# Fitting a minibinder to the loops of CcmA

How does a protein grip a surface with so few charged handles? This site on CcmA, a cell shape determination protein from Sphingomonas, consists of loops rich in glycine and isoleucine, with an alanine and a few asparagines among them. Glycine leaves backbone exposed, isoleucine offers greasy bulk, and asparagine offers hydrogen bonds. Our helical minibinder of 85 residues has to accommodate all three.

The target, possibly one domain of the full protein: MENIAGIINESVVVDHDTDLGGIVNGNVTVNPGCLLRLGGIVGGDVILQPGARLHMTGILNGRVVHV

The starting binder: MNDRELNEAAGDALLNIFLEVLENGGVVTEEVVKRAFKREVEKNGWSREDELKIAKIVADGARQSKMPRLRMIADIMEKVVKELQ

This is the structural model for those sequences.
Amino acid sequence: MENIAGIINESVVVDHDTDLGGIVNGNVTVNPGCLLRLGGIVGGDVILQPGARLHMTGILNGRVVHV
Amino acid sequence: MNDRELNEAAGDALLNIFLEVLENGGVVTEEVVKRAFKREVEKNGWSREDELKIAKIVADGARQSKMPRLRMIADIMEKVVKELQ
């Protein structure tokens, strides 16, 4: 499982199982079949591609969008 | 601390400040924000130089948010930066 920390001032694509403990000032797109564990802050939307999963204990300002 | 470490420390600090605001009923005050930031400084033992760099990154990151509470935190952290200079 990858770990994303710090402050990221752009949108992010998650292409493997990821633990997000940082802050993303943008959208987070989760690639097919990947798990996002969101413990930080996402200022935009979380975009779930087919089979992607979200486990949210942090803060999402935008929406969860299923595509 | 290198740039990556400073950015990671800033992310941790900003998240913890926001969580402290939520524990305060979602109310952003100078007291809550400054207390939370001071706790991070004491916990991590940053030098004065690193503290200033981290405060700048926190203020900058919070300012770029669309979230009203983060923007209010940015207002206060910009003041903290001025006080540290």

Every structure and outcome here is computed, and none is measured in an assay. Each mutant carries one swap in the binder and is compared with the parent, meaning the best design so far.

## Helix 1 and the loop after helix 3

Binder L14, in helix 1, packs against target I23. Should we expect L14H to boost binding?

Result: No, expect a large decline. The mutant has no reliable predicted placement on the target. Leucine against isoleucine is a natural hydrophobic pairing, and a polar ring probably makes a poor substitute here.

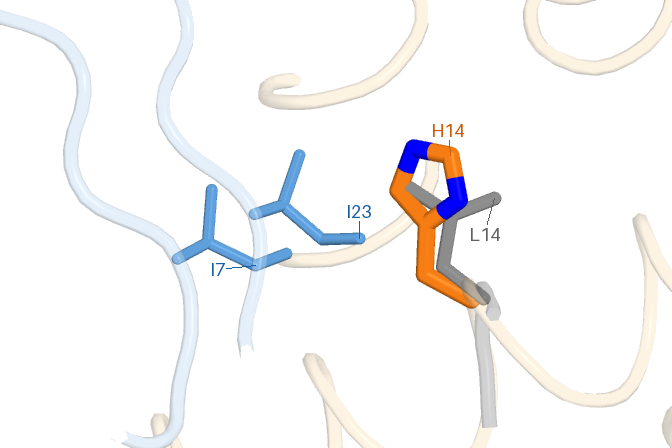
L14H near target I7 and I23, with the old side chain in gray, the new one in orange and target residues in blue. In every panel, a dashed line is a polar contact in that particular model; the description keeps to bonds found in a majority of the models.

Next door, binder L15 rests on target G40 and I41. What does L15I do to predicted affinity?

Result: Predicted affinity holds steady, and the parent stays. Isoleucine keeps the contact with target I41 and trades G40 for G22 and I23. The differently branched side chain seems to find an equivalent fit.

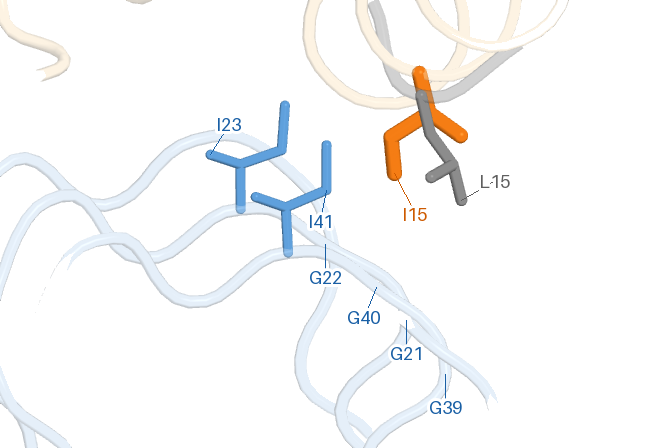
L15I among target G22, I23, G40 and I41.

Binder S65, in the loop after helix 3, only grazes target N25. Imagine a version that differs only by S65K. How would its affinity compare?

Result: Predicted affinity is much lower than the parent's. The lysine packs on target I23 and N25 and hydrogen bonds to N25. Elsewhere, though, binder N7 stops packing on target G6, and binder Q64 leaves target N9. The long side chain may win its own contacts by displacing the rest of the binder.

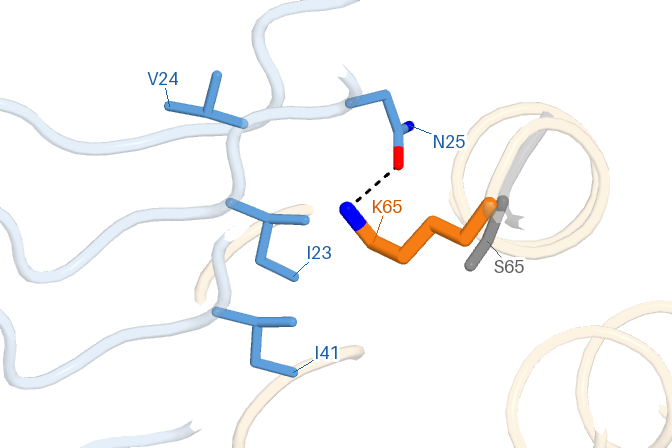
S65K beside target I23, V24, N25 and I41.

Binder E8, in helix 1, lies against target A5. Does the E8K mutant hold on as well as the parent?

Result: No, it is predicted to hold on far less well, and its position on the target becomes uncertain. The swap reverses a charge, but alanine offers no salt bridge to lose, so the contacts leave this drop unexplained.

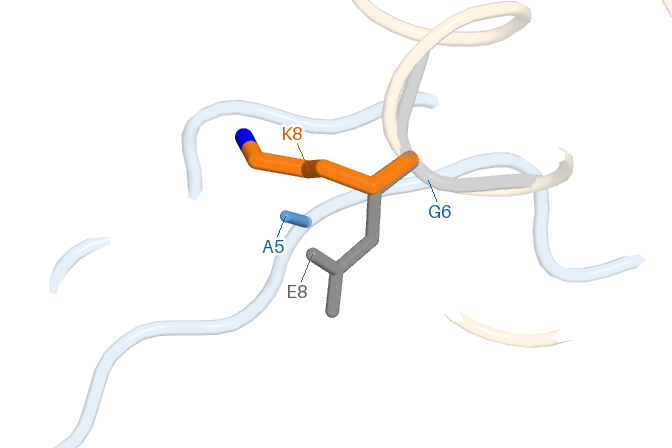
E8K near target A5 and G6, with the mutant laid onto the parent's pose.

Binder N7, also in helix 1, packs on target G6 and hydrogen bonds to the backbone of target I7. Is N7E likely to strengthen binding?

Result: No, a steep decline is predicted, with no dependable binding pose. Asparagine's amide can both donate and accept hydrogen bonds. Glutamate is longer, charged and unable to donate, so it probably cannot meet the backbone in the same way.

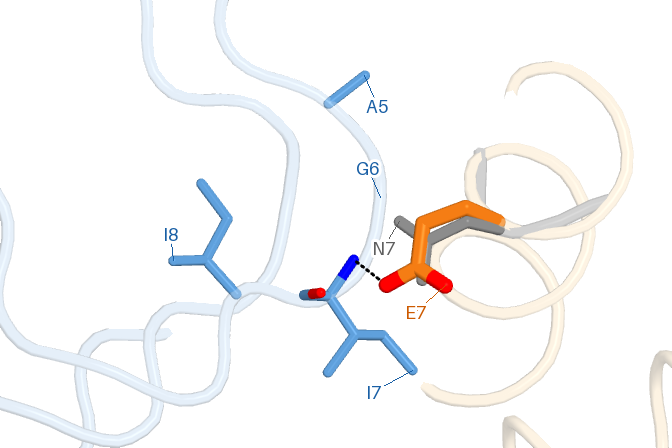
N7E beside target A5, G6, I7 and I8.

In the loop after helix 3, binder M67 touches both target I41 and N61. How does predicted affinity respond to M67Q?

Result: It falls sharply. Glutamine keeps the contact with target N61 but loses I41, and new packing between binder N7 and target I7 does not compensate. The two side chains have similar reach, which suggests that methionine's hydrophobic tip is what suits the isoleucine.

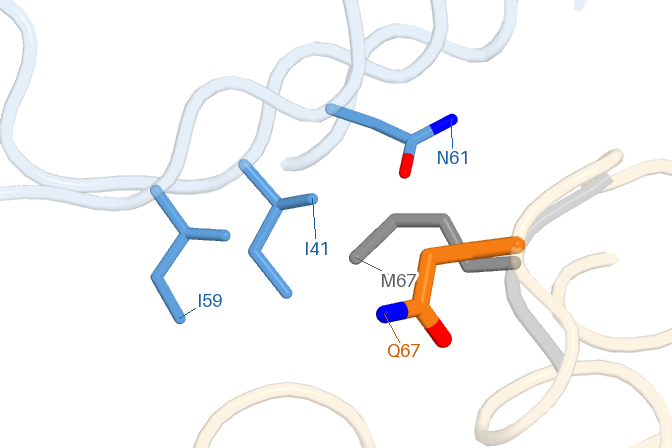
M67Q with target I41, I59 and N61.

## Helices 1 and 3 near the start of the target chain

Binder N7 still sits on target G6, bonded to the backbone of target I7. Suppose the only change is N7Y. How would affinity compare?

Result: Expected affinity is far below the parent's, and no convincing pose emerges. Tyrosine can form hydrogen bonds, but its hydroxyl sits at the far end of a large ring, probably ill placed for a backbone this close.

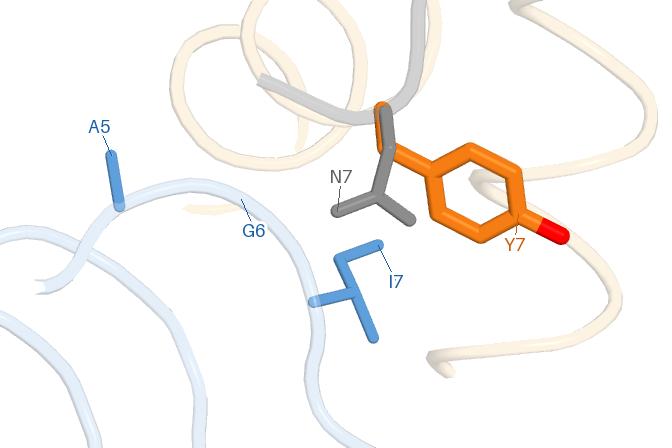
N7Y next to target A5, G6 and I7.

Binder G61, in helix 3, makes a hydrogen bond from its own backbone to target N25. Does G61P keep the grip?

Result: No, the predicted grip is much weaker. Proline makes no lasting contact with the target, and binder Q64 loses its packing on target N9. Proline adds bulk, lacks a backbone NH and tends to bend helices, any of which could spoil this close approach.

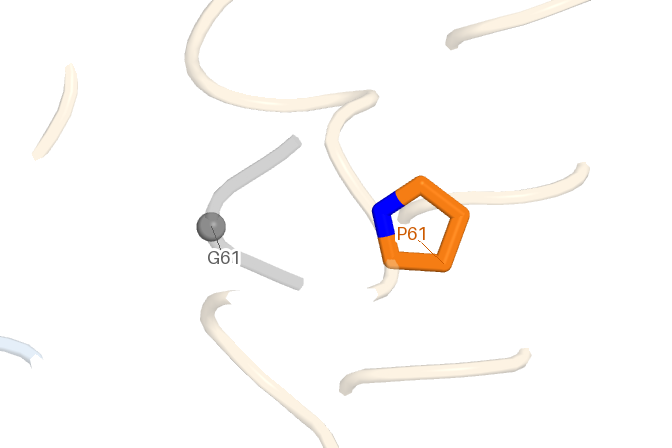
G61P with the old binder laid onto the new pose, and no target residue close enough to draw.

Return to binder N7, which touches target G6 and the backbone of target I7. Should we expect a boost from N7I?

Result: No, expect a large decline. The new isoleucine still packs on target G6, but the hydrogen bond is gone. Charged, aromatic and aliphatic replacements all fare badly, pointing to a need for asparagine's short, neutral amide.

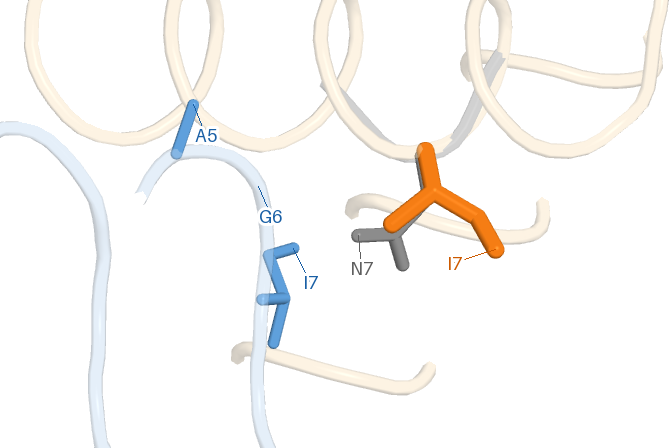
N7I against target A5, G6 and I7.

Binder Q64, in helix 3, packs on target N9. What change in predicted affinity follows Q64N?

Result: Predicted affinity rises, and this mutant becomes the parent. Asparagine packs on the same target N9, so the contacts alone do not explain the gain. The same amide on a shorter side chain may fit more snugly, with less flexibility to give up on binding.

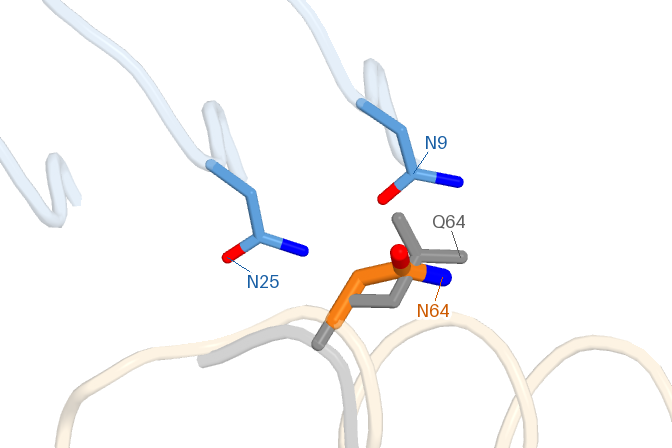
Q64N near target N9 and N25.

## Helix 2 and the small residues around target I7

Binder A36, in helix 2, has no consistent contact with the target. Picture the new parent with A36L added. How would the two compare?

Result: Predicted affinity is roughly unchanged, so the swap is not kept. Leucine also stays clear of the target. Binder D60 gains a hydrogen bond to target N9 and binder N64 gains packing on target N25, but these indirect changes bring no evident benefit.

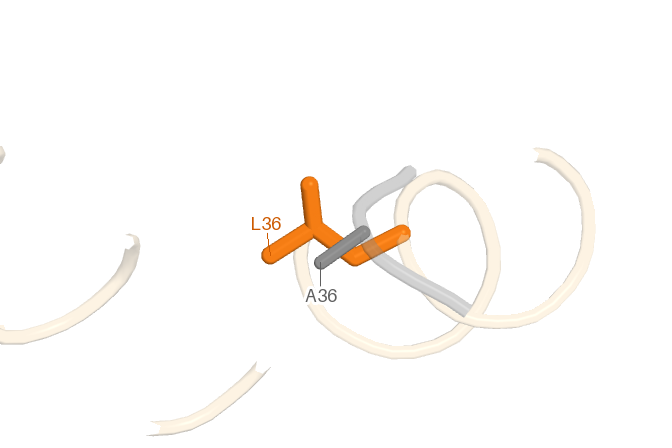
A36L, with no target residue close enough to draw.

Binder G11, in helix 1, lightly brushes target G6, I7 and I23. Does the G11E mutant hold on as well as the parent?

Result: No, its predicted hold is far weaker, with no trustworthy pose. Glycine probably lets the helix lie close to the target. Glutamate would push both bulk and charge into a tight, largely nonpolar space.

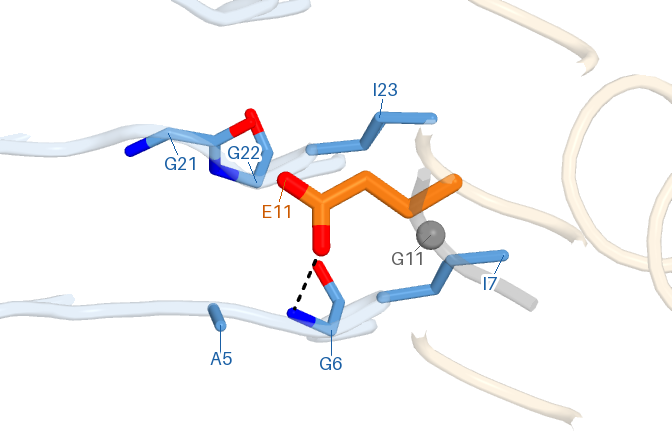
G11E amid target residues including G6, I7 and I23.

Binder I57, in helix 3, makes only glancing contact with target I7. Should we expect I57T to boost binding?

Result: Yes, a boost is predicted, and I57T joins Q64N in the parent. Threonine touches target I7 just as lightly, while binder N64 gains a hydrogen bond to target N9. The smaller side chain may let helix 3 settle differently, which would make the benefit indirect.

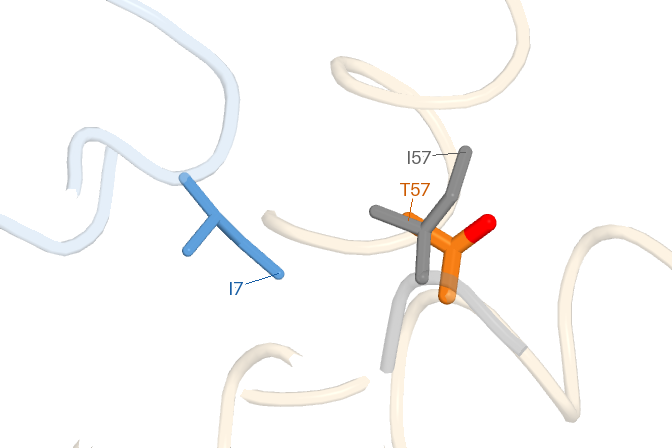
I57T beside target I7.

## Helix 1 from target I41 to target A5

Binder L15 packs on target G40 and I41. Which way does predicted affinity move with L15H?

Result: It rises, and L15H is carried forward with Q64N and I57T. Histidine packs on target I41 but no longer on G40, and the hydrogen bond from binder N64 to target N9 disappears. These contacts do not account for the gain. Leucine, isoleucine and histidine all reach target I41, and the flat, polar ring may do so while better tolerating nearby backbone or water.

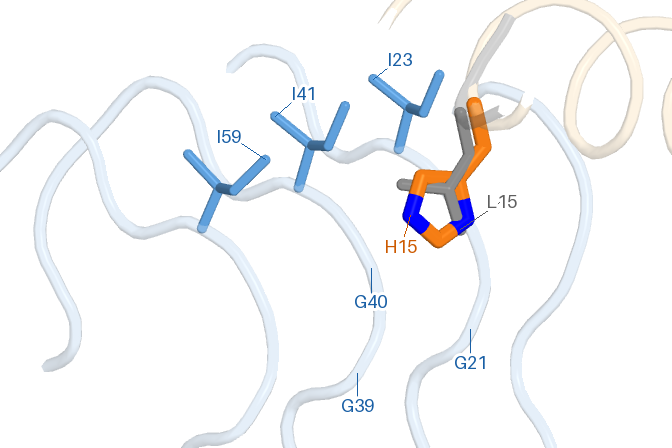
L15H among target I23, G39, G40, I41 and I59.

Binder E8 packs on target A5. Imagine a mutant that differs from the parent only by E8D. How would its affinity compare?

Result: Predicted affinity is comparable, and the parent keeps E8. The shorter aspartate just skims target A5 and G6, so close packing on the alanine appears to be dispensable.

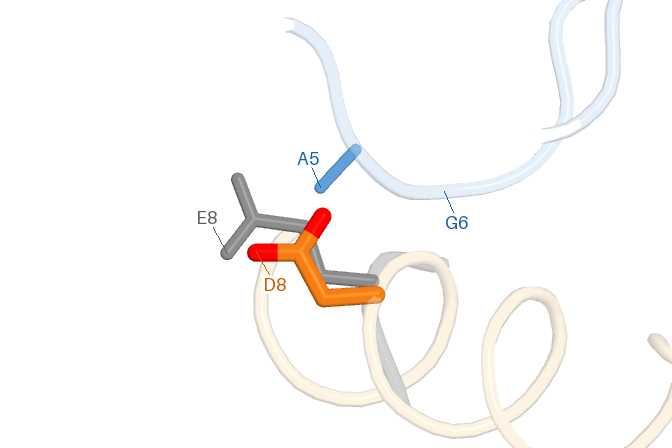
E8D near target A5 and G6.

Binder A10, in helix 1, is in faint contact with target I7. Does binding survive A10Q intact?

Result: No, predicted binding is much weaker, and the mutant cannot be placed with confidence. As at binder G11, a light contact may signal a shortage of room, with the longer, polar glutamine crowding target I7.

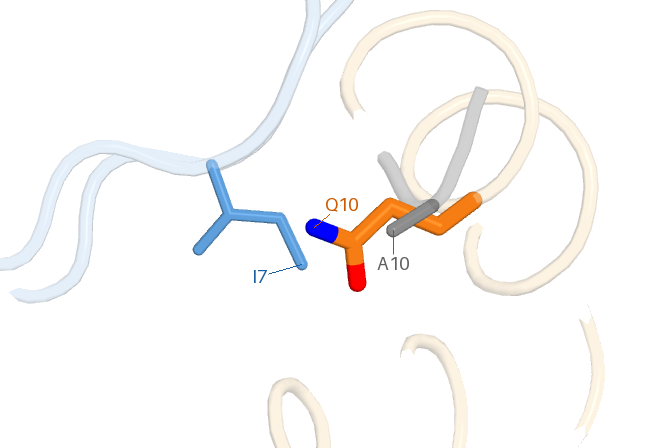
A10Q beside target I7.

## The edges of the interface

Binder K66, in the loop after helix 3, grazes target G43 and N61. Is K66R likely to improve binding?

Result: No, expect no change, and the parent keeps K66. Arginine forms a hydrogen bond to the backbone of target G43. At an edge position, such a bond may simply replace one that water already supplies.

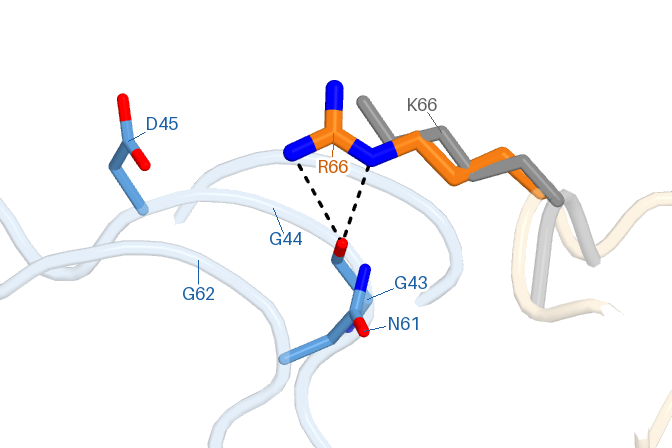
K66R with target G43, G44, D45, N61 and G62.

Back in helix 1, binder E8 rests on target A5. What happens to predicted affinity with E8P?

Result: It holds steady, and the swap is set aside. Proline makes slight contact with target A5 and G6, and this early part of the helix evidently accommodates it. A negative charge therefore seems unnecessary. The trouble with E8K may instead come from lysine's positive charge or its length.

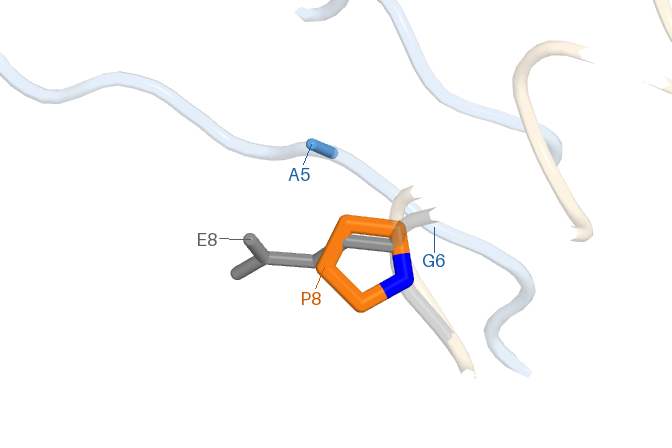
E8P next to target A5 and G6.

Binder D60, in helix 3, only just reaches target N9. Consider a mutant with D60N as its sole change. How would it compare with the parent?

Result: Predicted affinity is about the same, so D60 stays. Asparagine meets target N9 just as lightly, suggesting that the charge here matters little.

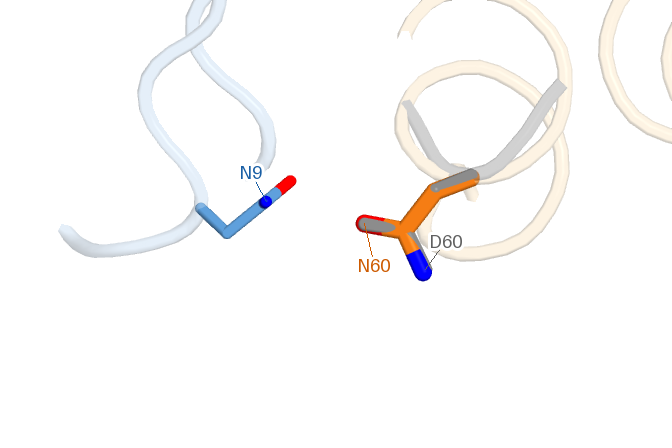
D60N near target N9.

## What this target wants from a binder

The best design overall carries L15H, I57T and Q64N. Its interface is modelled with confidence, and its predicted binding is far better than that of the starting binder.

Its sequence: MNDRELNEAAGDALHNIFLEVLENGGVVTEEVVKRAFKREVEKNGWSREDELKIAKTVADGARNSKMPRLRMIADIMEKVVKELQ

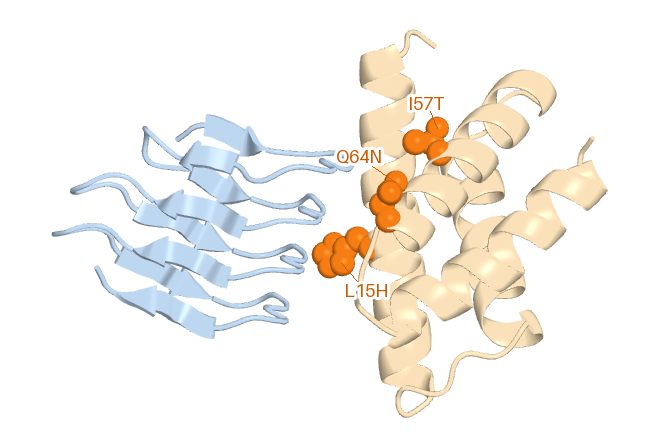
The final complex, with the target in pale blue, the binder in pale orange and the side chains that differ from the start as orange spheres.

The predictions favor hydrophobic side chains against the target's isoleucines: binder L14 on target I23, and binder M67 on target I41 with a further contact to N61. Polar swaps at either position are very costly. Binder F18 also packs on target I41 and I59, although no mutant tests it. Binder position 15 reaches target I41 too, but here histidine is preferred to leucine.

They also favor compact polar contacts. Keep binder N7 for its hydrogen bond to the backbone of target I7, and binder G61 for its backbone bond to target N25. Asparagine at binder position 64 suits target N9 better than glutamine does, and threonine is preferred to isoleucine at binder position 57, beside target I7.

Binder positions 10, 11 and 65 appear to need small residues, since the long polar or charged side chains tried there all sharply lower predicted affinity. Avoid proline at binder position 61 and lysine at position 8, though position 8 accepts glutamate, aspartate or proline. The swaps tried at binder positions 36, 60 and 66 make little difference. Across this site, the predictions favor preserving the close fit of the whole binder over adding a hydrogen bond at its edge.